The starting design is a 66-residue minibinder that rests two helices and the loop between them against a bacterial GIY-YIG domain-containing protein.

Target: MIRLGSLAGYAFSGPRLLAGWAPPAEPGVYAILYKPEPERERYAVVYVGHADDLTAEGLPLRHPRAHCWTQRAGGKWRLHVATLSIPGGTRGHREMVAEELISMYTPHCNAERYDGSWREEWIL

Starting design: SKASEAGALRVEVRDRDGNVATIAVSASMSPDEIVDKIFDALREVNGSDQVDVEESEIARVIALAQ

Predicted complex (target, then binder):
């Protein structure tokens, strides 16, 4: 479990290696993470997304932004995924959580440009 | 140095669930090729698309191949 967000935050399941993760057929919010220092349990958030069906996103590595993730982390094996299930939640709830996390962490791979002119990634 | 061993080294790789696979690696393989081989082997042993392996285990195998 990893907590993302402000104050008490949200209790995400994981993190675990993205390449070995098979997404479940369920709605969720997902965060793509890596450890800038592999020996330390400190994660940088590189992308936040949400889906009505996690299997429909191209996860793990056929996602439209997977190239950005891999380039940022330095290898596909460096990527981790954490997910949040909101039992009984709606698309609006998942959108609101994702927007909050994107606003807080400004993940590099949620940006429209990846040329290196963006702000440094937030580190947890 | 592991130059003489890196030609055709057999390495055991373990996931968090206690499953073990053996793969052949060499210095001619890129890290991405080694990673693909690890996950394919563990998927086959597990009988599942879900593989929960530590990043440190992946790094260990890559280092042995070099």
């Amino acid at each position: 479990m990893i907590r993302l967000g402000s104050l008490a935050g949200y209790a995400f399941s994981g993190p675990r290696l993205l390449a070995g993760w098979a997404p479940p057929a369920e709605p969720g919010v997902y965060a793509i993470l890596y450890k800038p220092e592999p020996e330390r349990e400190r994660y940088a958030v590189v992308y936040v997304g949400h889906a009505d069906d996690l299997t429909a996103e191209g996860l793990p590595l056929r996602h439209p932004r997977a190239h950005c993730w891999t380039q940022r982390a330095g290898g596909k094996w460096r990527l981790h995924v954490a997910t949040l299930s909101i039992p009984g939640g709606t698309r609006g709830h998942r959108e609101m959580v994702a927007e909050e996390l994107i606003s807080m962490y400004t993940p590099h791979c949620n940006a429209e440009r990846y040329d290196g002119s963006w702000r440094e990634e937030w580190i947890l | 140095s592991k130059a003489s061993e890196a030609g055709a080294l057999r390495v055991e790789v373990r996931d968090r669930d206690g499953n073990v696979a053996t793969i052949a690696v060499s210095a001619s393989m890129s890290p991405d090729e080694i990673v693909d081989k690890i996950f394919d082997a563990l998927r086959e042993v597990n009988g599942s698309d879900q593989v929960d392996v530590e990043e440190s285990e992946i790094a260990r195998v890559i280092a042995l191949a070099q």

The binder's Val35, Glu55, Ile58, Ala59 and Ile62 surround target Trp77, while Asp36 and Glu55 form salt bridges to target Lys76 and Arg78, respectively. The binder's loop runs along target Arg16, Gly20 and Ala22. All structures and changes in binding described here are computed, not measured. Each variant is built on the template, meaning the best design so far.

## Variant 1: positions 32 and 50

When histidine in place of Asp32 and tryptophan in place of Gln50 enter the template, predicted binding declines sharply. His32 still meets target Lys76 and adds Trp77. Trp50 lies against target Ala22 but gives up glutamine's hydrogen bonds to that backbone and to target Arg16. Binder Val51 also loses its bond to that arginine, so a loosened loop may contribute.

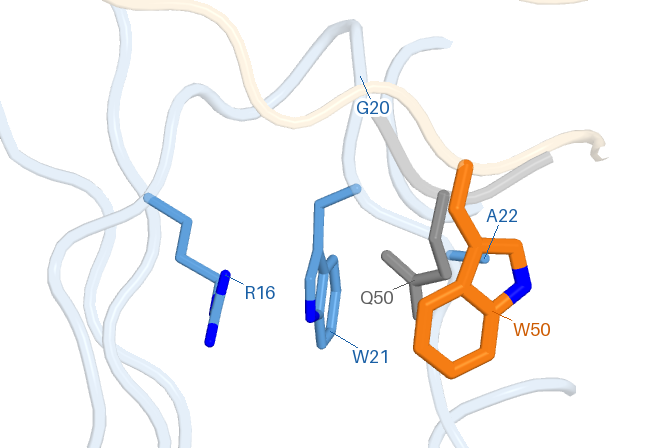
Tryptophan (orange) in place of Gln50 (gray), with target Arg16, Gly20, Trp21 and Ala22 in blue. Throughout, dashed lines are the polar contacts of just the one model drawn; the description keeps to bonds found in a majority of the models.

## Variant 2: positions 51 and 55

With lysine in place of Val51 and alanine in place of Glu55, the binder is predicted to grip far worse. It has no reliable modelled placement. Alanine cannot reproduce glutamate's salt bridge to target Arg78, and lysine adds positive charge near target Arg16; either could be costly.

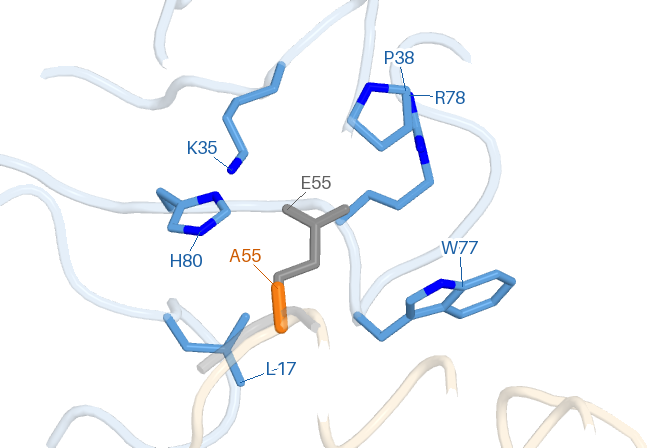
Alanine in place of Glu55, with target Trp77, Arg78 and His80.

## Variant 3: positions 43 and 62

In the variant with methionine in place of both Arg43 and Ile62, the modelled interaction is disfavoured. Met43 loses arginine's hydrogen bond to the backbone of target Ala19. Met62 still lies against target Trp77, but binder Ala59 no longer does, suggesting a poorer fit around the ring.

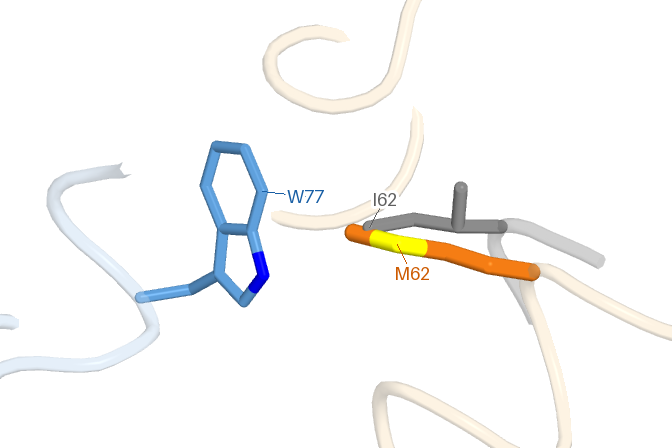
Methionine in place of Ile62, with target Trp77.

## Variant 4: positions 32 and 39

When glutamine in place of Asp32 and tyrosine in place of Phe39 are introduced, computed binding falls steeply. In the template, Asp32 touches target Lys76, and Phe39 covers target Ala19 and Gly20. The variant's placement is uncertain, so lost charge attraction and a crowded hydroxyl are only possibilities.

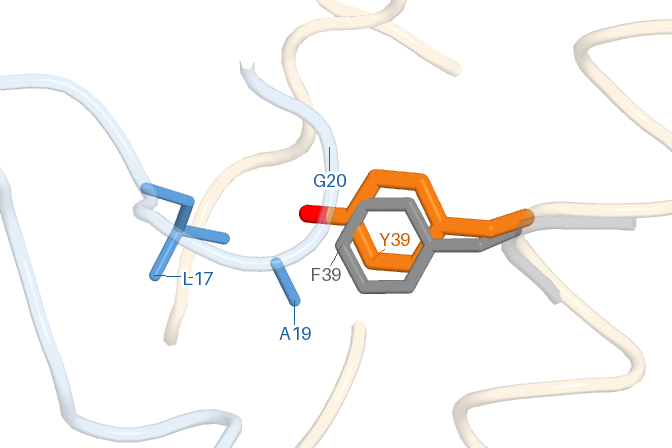
Tyrosine in place of Phe39, with target Leu17, Ala19 and Gly20.

## Variant 5: positions 49 and 55

With threonine in place of Asp49 and alanine in place of Glu55, the expected grip is much weaker. No convincing arrangement emerges. Asp49 only grazes the target in the template, whereas Glu55 spans target Trp77, Arg78 and His80. That makes alanine the likelier cause, though it is not tested alone.

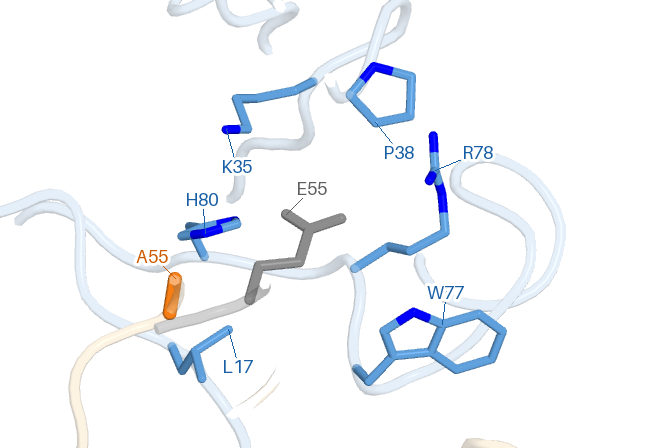
Alanine in place of Glu55, shown with target Leu17, Trp77, Arg78 and His80.

## Variant 6: positions 51 and 62

Given aspartate in place of Val51 and glutamate in place of Ile62, interaction is predicted to be strongly disfavoured. Asp51 keeps the main-chain hydrogen bonds to target Arg16 and Gly20, but Glu62 hardly reaches target Trp77, where isoleucine sits snugly. Both mutations replace hydrocarbon with carboxylates, which probably resist giving up their water.

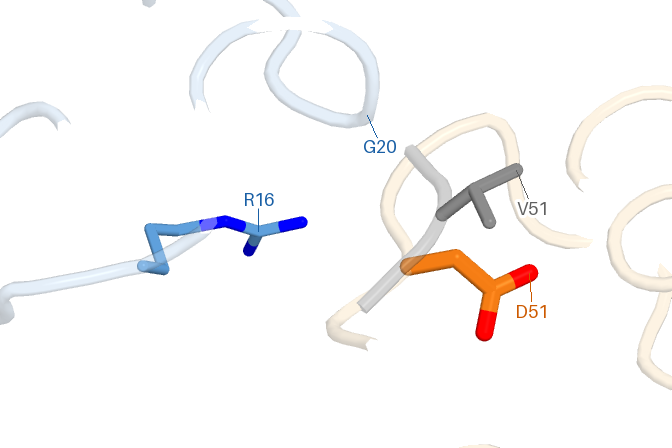
Aspartate in place of Val51, with target Arg16 and Gly20.

## Variant 7: positions 39 and 55

When the template takes aspartate in place of both Phe39 and Glu55, predicted binding drops heavily. The binder finds no dependable seat. Asp39 presumably offers little cover for target Ala19 and Gly20, and Asp55, a carbon shorter than glutamate, may struggle to reach target Arg78.

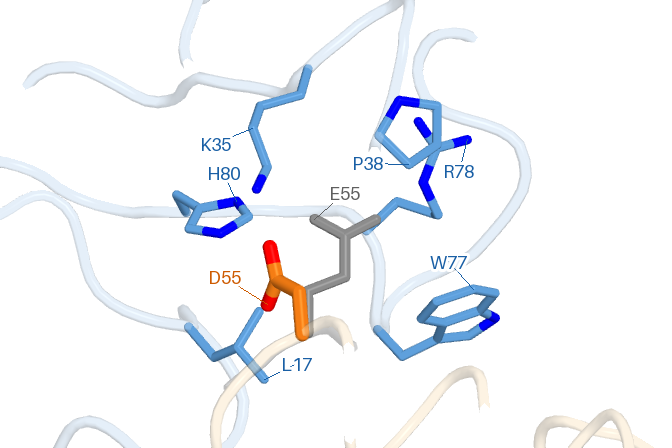
Aspartate in place of Glu55, laid onto the template's pose, with target Trp77, Arg78 and His80.

## Variant 8: positions 32 and 52

With valine in place of Asp32 and asparagine in place of Asp52, the modelled grip is far poorer. Their respective contacts with target Lys76 and Arg16 become marginal. Binder Val35 also leaves target Lys76, and binder Arg43 loses its hydrogen bond. Each mutation removes an acid beside a basic target residue, plausibly reducing attraction.

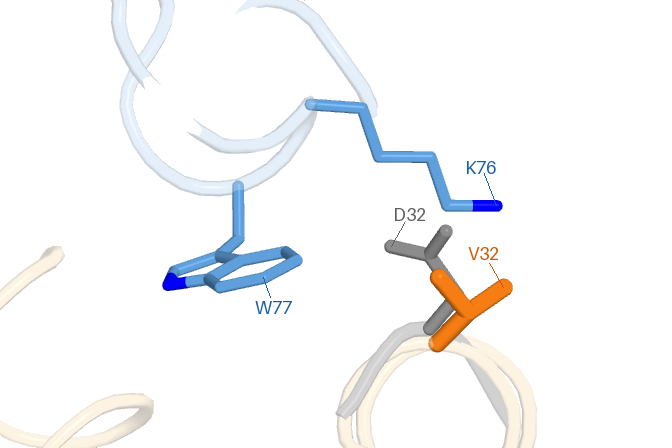
Valine in place of Asp32, with target Lys76 and Trp77.

## Variant 9: positions 52 and 55

For glutamate in place of Asp52 and tyrosine in place of Glu55, the computed interaction is heavily disfavoured. The new contacts cannot be read reliably. Glu52 preserves the charge that faces target Arg16 in the template, whereas tyrosine cannot form a salt bridge with target Arg78, perhaps the greater loss.

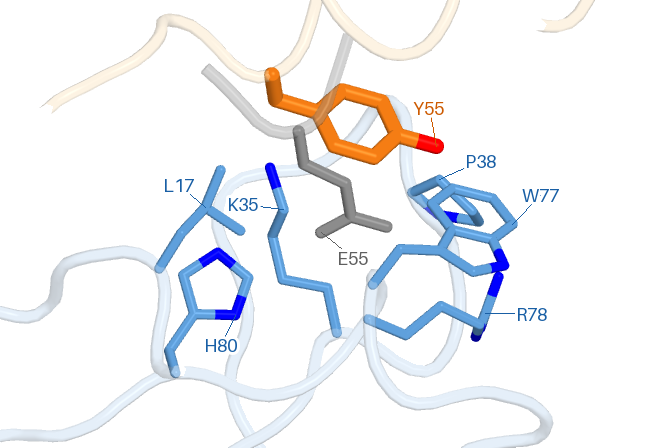
Tyrosine in place of Glu55, with target Trp77, Arg78 and His80.

## Variant 10: positions 35 and 52

When tyrosine in place of Val35 and methionine in place of Asp52 go in, expected binding declines greatly. The binder's position is again unresolved. Tyrosine may be too large for valine's space against target Lys76 and Trp77, while methionine removes the negative charge beside target Arg16.

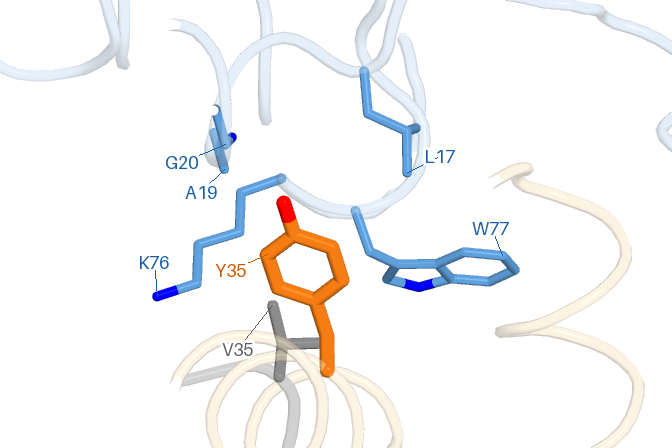
Tyrosine in place of Val35, with target Leu17, Lys76 and Trp77.

## Variant 11: positions 49 and 50

With lysine in place of Asp49 and serine in place of Gln50, the binder is predicted to grip better. Lys49, like the aspartate, only brushes target Gly20 and Ala22. Ser50 retains the hydrogen bonds to target Arg16 and the Ala22 backbone, and binder Glu55 and Ile58 now reach target Leu17. A shorter polar side chain may let the binder settle closer, although the two mutations' effects cannot be separated. Both pass into the template.

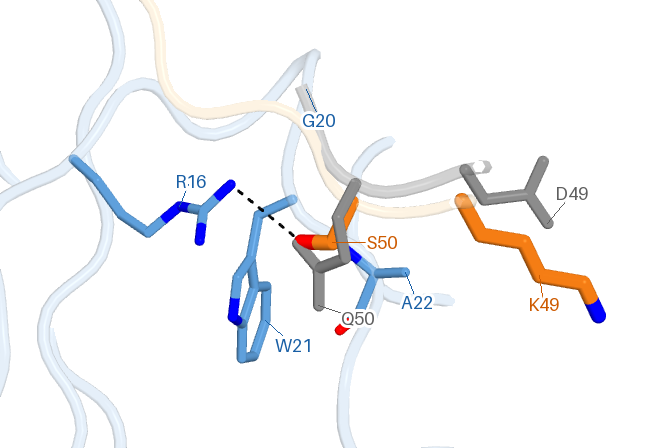
Serine in place of Gln50 and lysine in place of Asp49, with target Arg16, Gly20, Trp21 and Ala22.

## Variant 12: positions 39 and 55

In the variant with tyrosine in place of Phe39 and aspartate in place of Glu55, predicted interaction is strongly disfavoured. No trustworthy placement results. Both template residues touch target Leu17, and Glu55 also pairs with target Arg78. Keeping the ring and the charge is not enough, which suggests that size or reach matters.

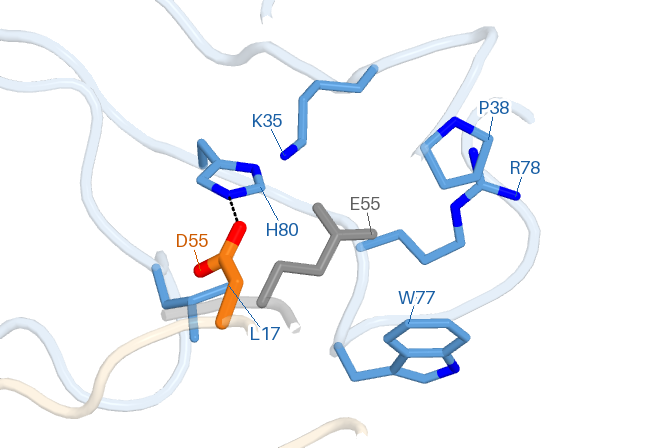
Aspartate in place of Glu55, with target Leu17, Trp77, Arg78 and His80.

## Variant 13: positions 43 and 51

When glutamate in place of Arg43 and leucine in place of Val51 are introduced, modelled binding declines. Leu51 keeps the main-chain hydrogen bonds and adds packing against target Gly20. That apparently fails to offset the losses: Glu43 makes no bond to target Ala19, and binder Glu55 and Ile58 withdraw from target Leu17.

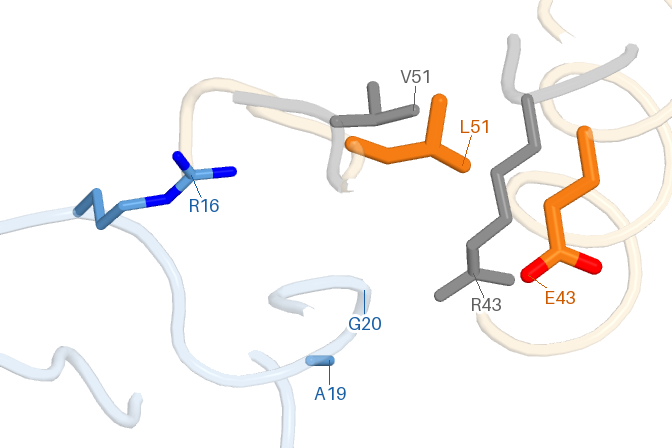
Leucine in place of Val51 and glutamate in place of Arg43, with target Arg16, Ala19 and Gly20.

## Variant 14: positions 39 and 58

With isoleucine in place of Phe39 and valine in place of Ile58, the computed grip improves. Both smaller residues let go of target Leu17, but Ile39 still covers target Ala19 and Gly20, and Val58 stays on target Trp77. Binder Pro31 now meets that tryptophan, binder Asp32 hydrogen-bonds to the backbone of target Lys76, and the binder's own Arg16 bonds to that of target Pro15.

Meanwhile, binder Arg43 loses its bond to target Ala19, and binder Glu55 leaves target Leu17. Trimming bulk while staying hydrophobic may allow a better overall seating. Both mutations join the template.

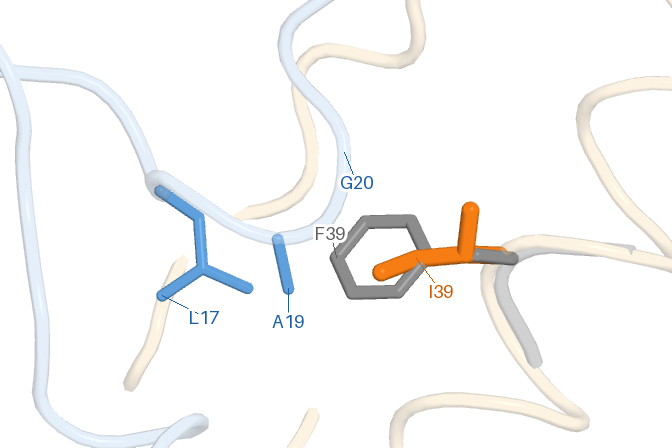
Isoleucine in place of Phe39, with target Leu17, Ala19 and Gly20.

## Variant 15: positions 8 and 59

Given tyrosine in place of Ala8 and glutamate in place of Ala59, the predicted interaction is essentially unaffected. Position 8 makes no lasting target contact either way. Glu59 exchanges alanine's packing against target Trp77 for glancing contact with target Pro38, Trp77 and Arg78. Binder Asp32 loses its bond to target Lys76, and binder Glu55 leaves target Trp77. The contacts do not explain why this costs so little, and the template stays unchanged.

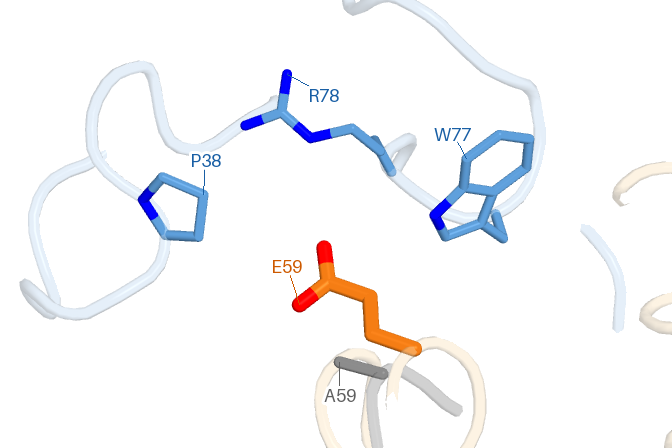
Glutamate in place of Ala59, with target Pro38, Trp77 and Arg78.

## Variant 16: positions 32 and 43

When phenylalanine in place of Asp32 and alanine in place of Arg43 enter the template, expected binding declines. Phe32 spreads over target Thr70, Lys76 and Trp77 but forfeits aspartate's hydrogen bonds to the Lys76 and Trp77 backbone. Ala43 removes an already marginal contact. Binder Arg16 loses its hydrogen bond, and binder Glu55 and Ala59 leave target Trp77. The new packing, including binder Val51 against target Gly20, seems insufficient compensation.

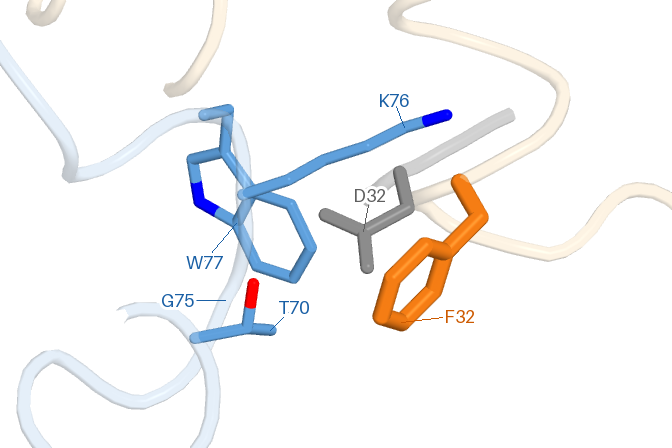
Phenylalanine in place of Asp32, with target Thr70, Gly75, Lys76 and Trp77.

## What the target wants

The best design is variant 14, carrying Ile39, Lys49, Ser50 and Val58. It is predicted to bind far better than the start, with a confidently modelled interface.

Final design: SKASEAGALRVEVRDRDGNVATIAVSASMSPDEIVDKIIDALREVNGSKSVDVEESEVARVIALAQ

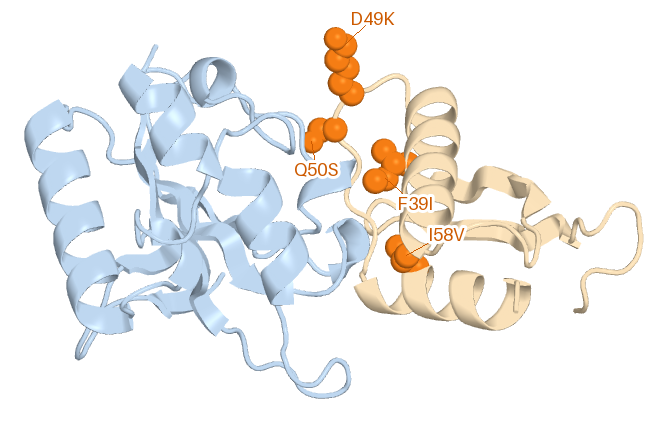
The final complex, with the target pale blue, the binder pale orange and side chains that differ from the start as orange spheres.

Because the mutations come in pairs, preferences at single positions are inferences. The predictions favour modestly sized hydrophobic residues around target Trp77, supplied by binder Pro31, Val35, Val58, Ala59 and Ile62, with Ile39 over target Ala19 and Gly20. They also favour binder acids facing the target's basic residues: Asp32 and Asp36 at target Lys76, Asp52 at target Arg16, and Glu55 at target Arg78. In the binder's loop, a small hydrogen-bonding side chain at 50 and the backbone at 51 engage target Arg16, Gly20 and Ala22.

The predictions argue most consistently against replacing binder Glu55, since every variant that does so fares far worse, even with aspartate. They also discourage removing the binder's acids at 32 and 52, placing large aromatics at 35 or 50, and putting a negative charge at 39 or 62.